A nanobody against an XRE family regulator from Thermoanaerobacter

The starting design was a nanobody of 113 residues with no well-defined position on its target, a transcriptional regulator of the XRE family from Thermoanaerobacter, or possibly one domain of it. All structures and binding effects described here were computed, and none were measured.

Target sequence: MDGFYSDLEAFGEELKNIRKSLGLSQSDVTEQVFISRDTLRKFENGKVIPKQETLDLLSHLYECKSIASSSHSQTRGTVPFI

Starting nanobody: QVQLVESGGGLVQPGRSLRLSCAASGYTFRILRMAWYRQAPGKQRELVASILSSGSTNYADSVKGRFTISRDNGKNTVYLQMNSLKPEDTAVYYCNVNFTDYWGQGTQVTVSS

Modelled complex:
């Protein structure tokens, strides 16, 4: 694979796959995060690198949805279920 | 927010190997991408290798076949196995998470006779 260009495309695809694995449409995301659907599409297609603050907002949204979808796993861990 | 600690650098002779490690902390969400960059004096920081949470990898042409990036999903740790080192590999090596502008102190790799 070529350098930066293919790396960014793979990153965008991974971001898209996470959203889809949580059952979220692009509109579901843009209703919670101050970006347009076109901007989110560009992120997921590897056209634009999200700014740190935008990644933080997406991360928080996806974490909240992931925790809500986690049903009843027990862990030995230090990570609480919410 | 993110803390990155690189280690494993050193002074080695050409043809030798080193293994770099970088531990990332401060995450509440799955780390999508971990990567190694390097910066030689007077040059721009350049991508060396990247690895996604899926396991997919990408390498700079100058290191293909010599360097191997890997990650430990359970530890948020990325590794760079550097074989057949050349003087041209001399640089400070930095790890990076996602495409953020946060950079740690890096770890120096010096390849010299």
């Amino acid at each position: 694979m070529d350098g930066f260009y293919s790396d960014l495309e793979a990153f965008g695809e991974e971001l898209k796959n996470i959203r889809k694995s949580l059952g979220l449409s692009q509109s579901d995301v843009t209703e919670q995060v101050f970006i347009s659907r076109d901007t989110l599409r560009k992120f997921e297609n590897g056209k634009v690198i999200p700014k740190q603050e935008t990644l933080d907002l997406l991360s928080h949204l996806y974490e909240c949805k992931s925790i809500a979808s986690s049903s009843h796993s027990q862990t030995r861990g230090t990570v609480p279920f919410i | 927010q993110v803390q990155l600690v690189e280690s494993g650098g050193g002074l080695v002779q050409p043809g030798r190997s080193l293994r770099l490690s970088c531990a990332a902390s401060g995450y509440t969400f799955r780390i999508l991408r971990m990567a190694w960059y390097r910066q030689a004096p007077g040059k721009q920081r350049e991508l060396v290798a990247s690895i996604l949470s899926s396991g997919s990898t990408n390498y700079a042409d100058s290191v293909k076949g010599r360097f191997t990036i890997s990650r430990d999903n359970g530890k948020n740790t990325v590794y760079l196995q550097m074989n057949s080192l050349k003087p041209e590999d001399t640089a400070v090596y930095y790890c990076n998470v996602n495409f953020t502008d946060y950079w740690g102190q890096g770890t120096q790799v010096t390849v010299s006779s």

Residues are numbered sequentially along each chain, not by an antibody scheme. Each step mutated the working design, meaning the best one so far, and was judged against it. The mutations were always in the nanobody, within its binding loops CDR1, CDR2 and CDR3.

The first step, F99->G in CDR3, was a predicted setback for binding. Neither version had a reliable pose, so no particular lost contact could be blamed. Glycine removes a large hydrophobic ring and loosens the backbone, and either effect may have mattered. F99 stayed.

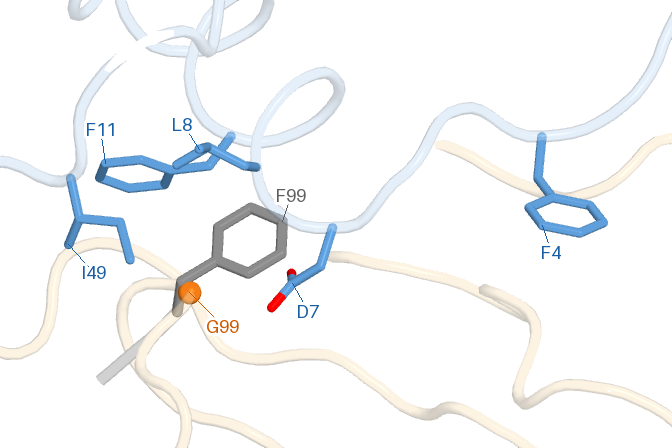
F99->G beside target F4, D7, L8, F11 and I49, with the old side chain gray, the new one orange and the target's residues blue. Only one of the repeated predictions is pictured each time, with dashes for its possible hydrogen bonds; the description keeps to bonds found in a majority of the models.

The R30->S/S54->N variant, changed in CDR1 and CDR2, kept its predicted affinity. It gave up a positive charge at one position and enlarged a polar side chain at the other, but its placement remained uncertain. Neither mutation was adopted.

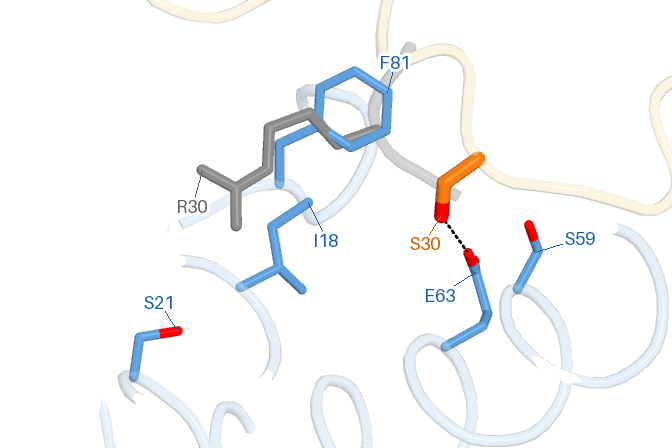
R30->S with target I18, S21, S59, E63 and F81.

As for S50->G in CDR2, the binder ended up binding worse in the prediction and was set aside. Without a settled pose, contacts offered no explanation, although losing the serine hydroxyl removes one way to make a hydrogen bond.

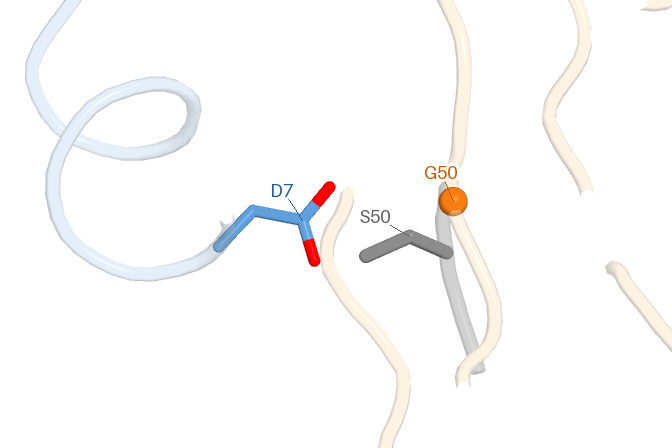
S50->G with target D7.

At the same position, S50->Y was also a computed setback, again without a dependable pose. Tyrosine has a hydroxyl, but holds it at the far end of a bulky ring. Together, the two substitutions suggested that this position suited a small polar side chain, and serine remained.

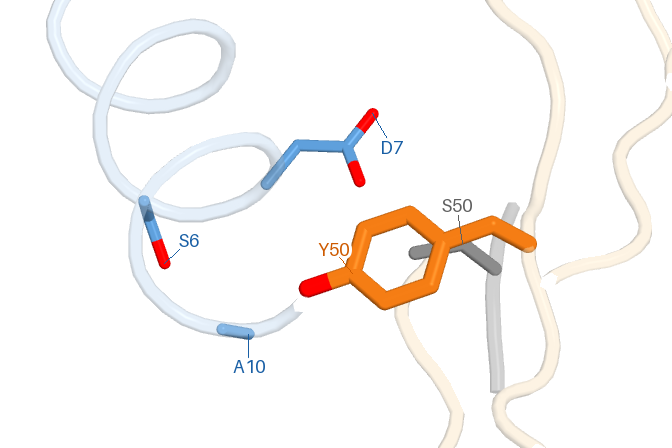
S50->Y with target S6, D7 and A10.

The F29->L/L32->F variant, with both changes in CDR1, held about the same predicted affinity. It did take up a defined position, with L29 against target D56, S59 and H60, and F32 against target F11, L15, I18, S59 and Y62. That largely hydrophobic patch was a plausible home for an aromatic ring, yet the contacts brought no clear advantage, and the starting sequence remained the working design.

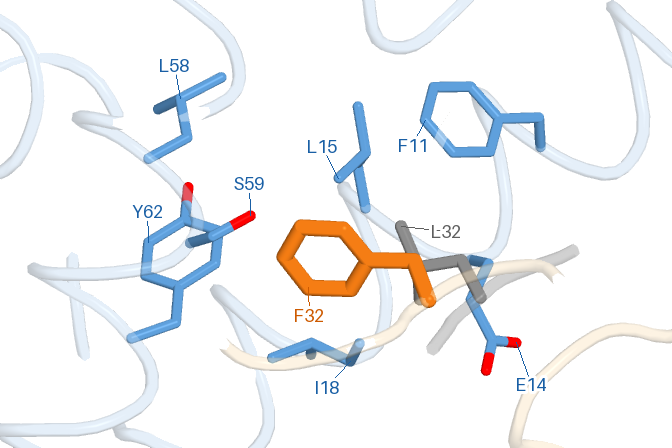
L32->F with target F11, E14, L15, I18, S59 and Y62.

With R30->N, the binder was expected to bind about as well as before, and its pose was still unresolved. Arginine had now been replaced by both serine and asparagine with little effect, so its charge seemed unimportant at this stage. The mutation was not kept.

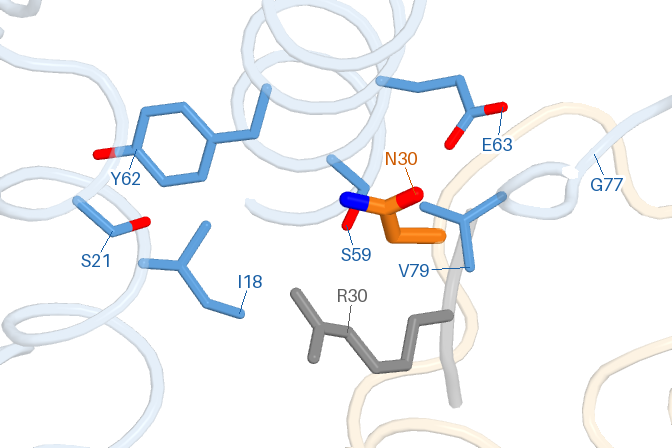
R30->N with target I18, S21, S59, Y62 and E63.

Introduced together, F29->R/T100->R improved predicted binding and became the working design. The nanobody now had a defined pose. In CDR1, R29 lay against target H60 and hydrogen-bonded to it, while R100 in CDR3 rested on target Q52. Arginine's long reach and hydrogen-bond donors plausibly suited this polar surface, which also carried the acidic D56 and E63. Neither mutation was tested alone, so the gain belonged to the pair.

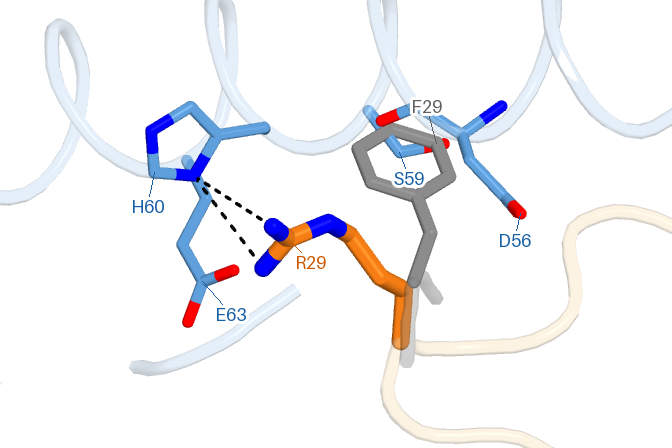
F29->R in the superimposed binders, with target D56, S59, H60 and E63.

The R29->T/F99->V variant lost predicted affinity and was discarded. In the working design, R29 had bonded to target H60, and F99 had nestled among target D7, L8, F11 and I49. With both side chains shortened, the pose became uncertain again. Threonine may have lacked the reach, or valine the bulk to cover that mostly hydrophobic patch; the latter would agree with the earlier result for glycine at 99.

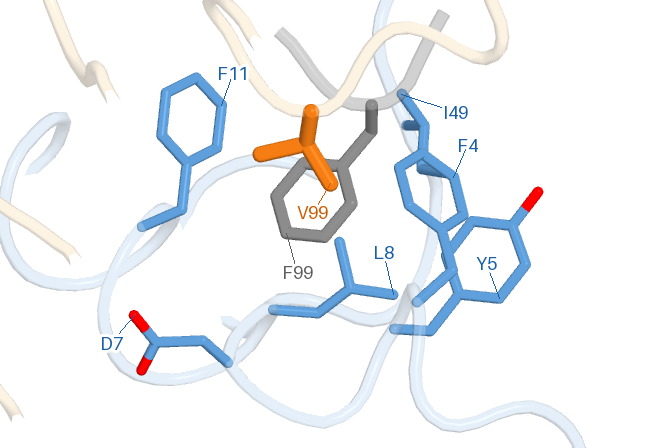
F99->V with target F4, D7, L8, F11 and I49.

As for T28->S in CDR1, modelled binding stayed about the same. Neither threonine nor serine made a lasting contact with the target, so removing a methyl group had little to disturb. Nearby, the binder's L32 picked up contacts with target E14 and I82 without a clear benefit. The working design was unchanged.

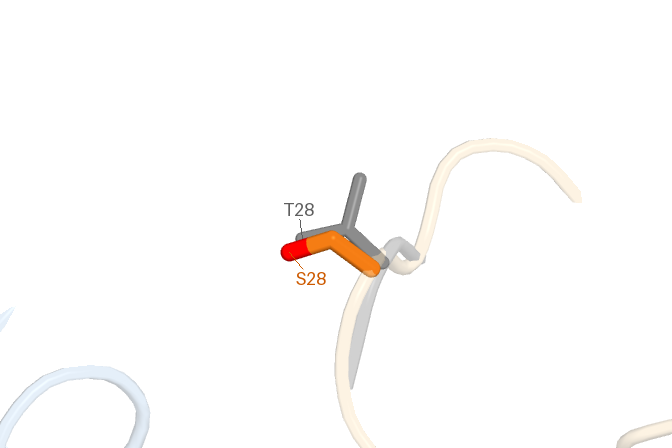
T28->S, with no target residue close enough to be drawn.

The combination T28->S/L32->I was a predicted improvement, and both mutations were carried forward. S28 still made no steady contact. Whereas L32 had touched only target F11, I32 also reached E14 and L15, although the binder's L52 lost its own contact with F11. Since T28->S alone had been neutral, isoleucine was the likelier source of the gain. It is the same size as leucine but branches closer to the backbone, which may have fitted the face of this target helix more closely.

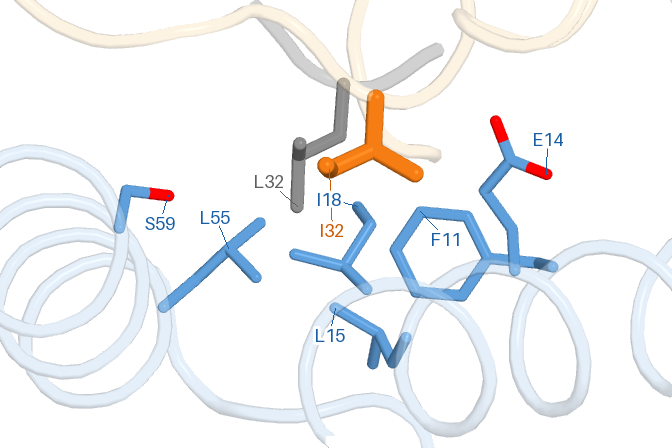
L32->I with target F11, E14, L15, I18, L55 and S59.

The R29->F/R33->Q variant, altered twice in CDR1, suffered a large loss of predicted affinity. In the working design, R29 lay along target S59, H60 and E63, with a hydrogen bond to H60 and a salt bridge to E63. R33 formed a salt bridge with target D7 and leaned on F11. The variant could form neither bridge and had no reliable pose. Phenylalanine cannot donate a side-chain hydrogen bond, and glutamine offers less surface for packing, but their shares of the loss could not be separated. Both arginines stayed.

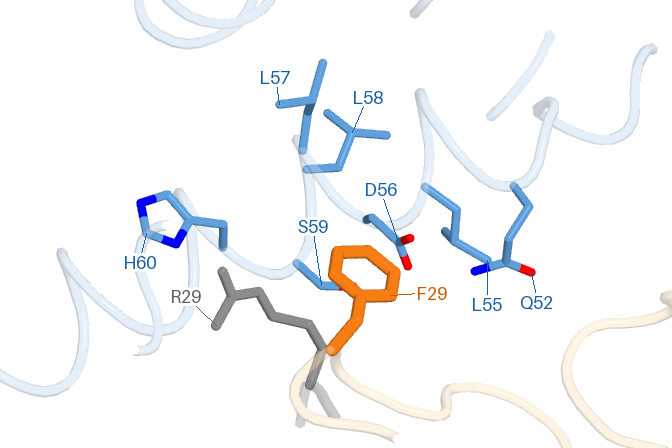
R29->F in the superimposed binders, with target Q52, L55, D56, S59 and H60.

With S50->M/F99->L, the binder was predicted to bind far worse, and the pair was rejected. S50 had hydrogen-bonded to target D7, and F99 had been surrounded by target F4, D7, L8, F11 and I49; the variant no longer settled anywhere convincingly. Methionine has no hydroxyl to offer an aspartate, and leucine lacks a flat ring to set against the target's phenylalanines. Either could have been responsible, since both positions had already responded poorly to single substitutions.

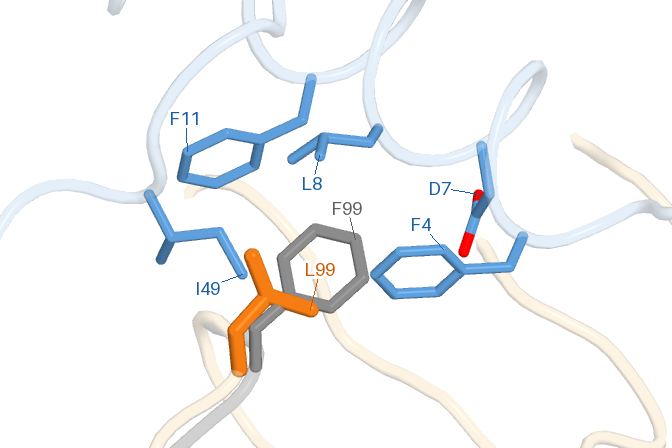
F99->L in the superimposed binders, with target F4, D7, L8, F11 and I49.

On its own, I32->W was a large computed setback and was dropped. Isoleucine had fitted against target F11, E14 and L15, whereas tryptophan left the pose undefined. Phenylalanine had been accommodated here in a different background, so the difficulty was probably the greater bulk of tryptophan's double ring.

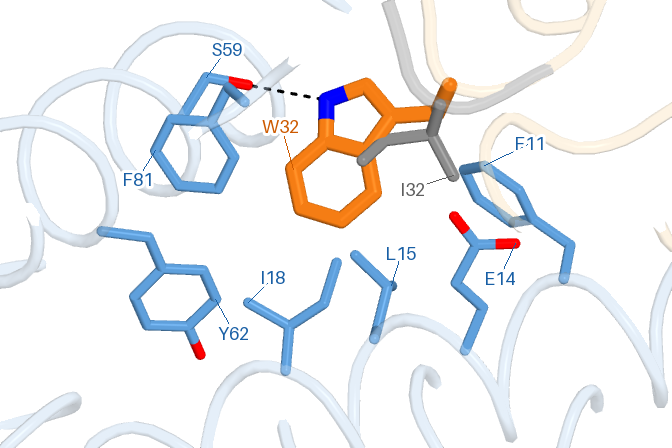
I32->W with target F11, E14, L15, I18, S59 and Y62.

The N98->R variant in CDR3 lost predicted affinity and was not retained. Asparagine had rested on target L55, and arginine gave no trustworthy pose. Its length may have crowded the interface, or its charge may have been unwelcome in a binder already presenting R29, R33 and R100.

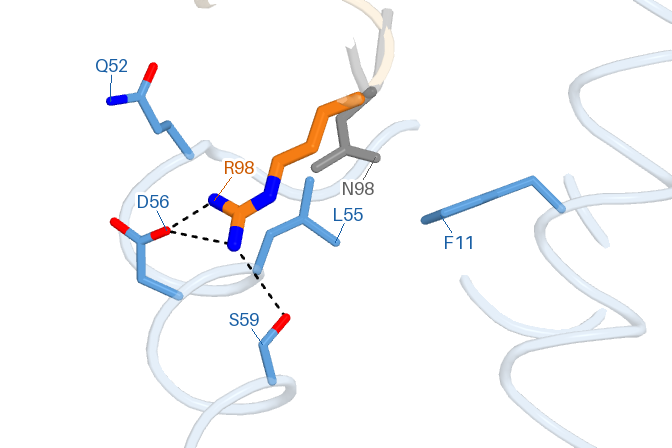
N98->R with target F11, Q52, L55, D56 and S59.

As for Y27->F/I32->R in CDR1, modelled binding was worse, and the working design stood. Y27 had made no persistent target contact, while I32 had covered target F11, E14 and L15. The variant's placement was uncertain. Forcing a charge against F11 and L15 was the more obvious suspect, even with acidic E14 nearby, though the tyrosine hydroxyl might have helped to shape the loop.

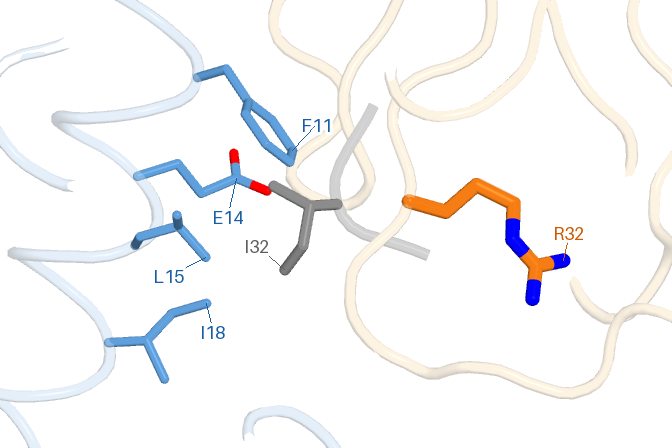
I32->R with target F11, E14, L15 and I18.

In CDR2, L52->F/S53->K was a severe predicted setback and was abandoned. L52 had sat against target A10 and E14, and S53 had hydrogen-bonded to E14 through both backbone and side chain. The larger pair yielded no stable placement. Lysine might seem a natural partner for glutamate, but backbone hydrogen bonds require a close approach, which either bulky replacement could have prevented.

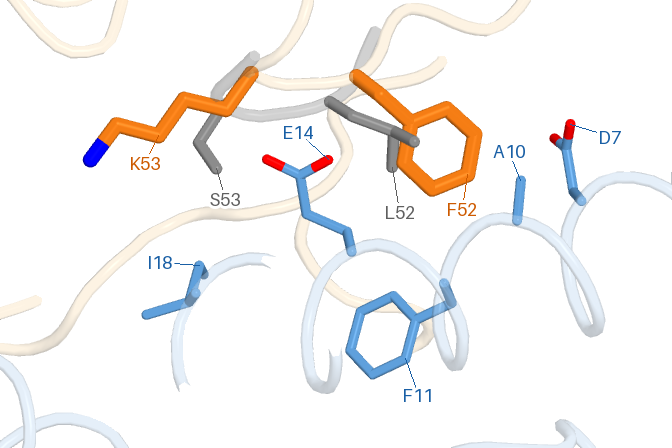
L52->F/S53->K with target D7, A10, F11, E14 and I18.

The N98->E variant gained a great deal of predicted affinity and became the working design. Glutamate rested on target L55 just as asparagine had, so its own contacts did not explain the gain. The differences appeared elsewhere: the binder's R29 formed a salt bridge with target D56, and its L52 regained contact with target F11. One possible reading is that a negative charge helped to organize the arginine-rich loops, which would also fit the poor result with arginine at 98.

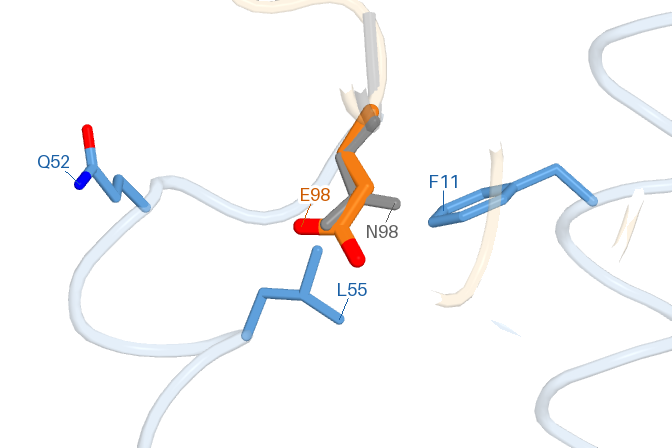
N98->E with target F11, Q52 and L55.

With R33->Y, the binder ended up binding better in the model, and the mutation was kept. Arginine had formed a salt bridge with target D7 and touched F11. Tyrosine hydrogen-bonded to D7 and packed against both residues, and the framework residue L47 came into contact with target G3. A positive charge was therefore dispensable here. Tyrosine probably suited this boundary between polar and hydrophobic surface because it supplied a hydroxyl for the aspartate and a ring for the phenylalanine.

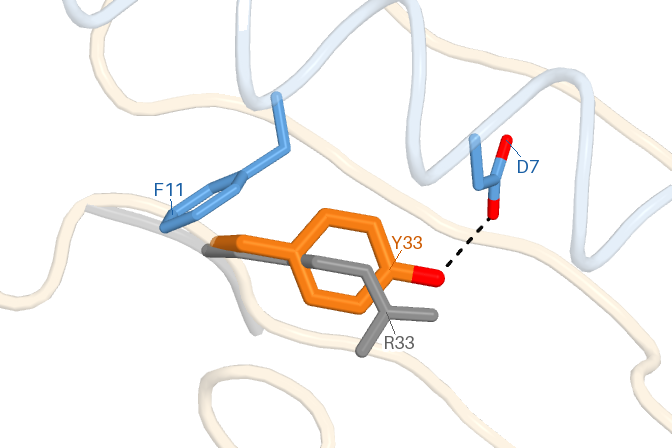
R33->Y with target D7 and F11.

The best design overall carried T28->S/F29->R/L32->I/R33->Y/N98->E/T100->R. It was predicted to bind far better than the start, with a confidently modelled interface.

Final nanobody: QVQLVESGGGLVQPGRSLRLSCAASGYSRRIIYMAWYRQAPGKQRELVASILSSGSTNYADSVKGRFTISRDNGKNTVYLQMNSLKPEDTAVYYCNVEFRDYWGQGTQVTVSS

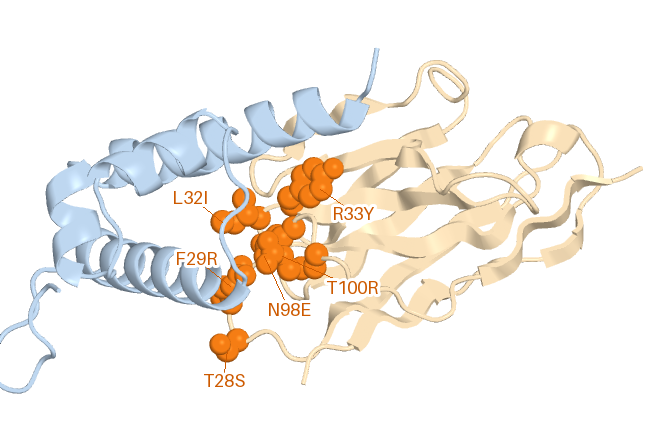
The whole final complex, with the target pale blue, the binder pale orange and the side chains that differ from the start as orange spheres.

The predictions favor a binder that covers the hydrophobic surface around target F11 and satisfies the acidic residues at its edges. At the center, they favor phenylalanine at binder position 99, against target F4, L8, F11 and I49, with medium-sized aliphatic side chains at I32 and L52. Target D7 is best served by uncharged hydrogen-bonding partners, namely the binder's Y33, S50 and N58, and target E14 by the backbones and hydroxyls of S53 and S54.

Along the other edge, the favored arrangement has binder R29 pairing with target D56, and R100 lying on target Q52 while bonding to the backbone of P50, although these arginines were only introduced together. Glutamate is preferred at 98, beside target L55, perhaps for indirect reasons. Position 28 tolerates serine or threonine. Position 30 meets target E63 through its backbone, and its side chain seemed permissive in the tests made before a pose emerged.

The predictions argue against shrinking F99, replacing S50 with glycine or a bulky residue, or placing tryptophan at 32 or arginine at 98. On the weaker evidence of paired mutations, they also discourage a charge at 32, the loss of R29, and larger side chains at 52 and 53.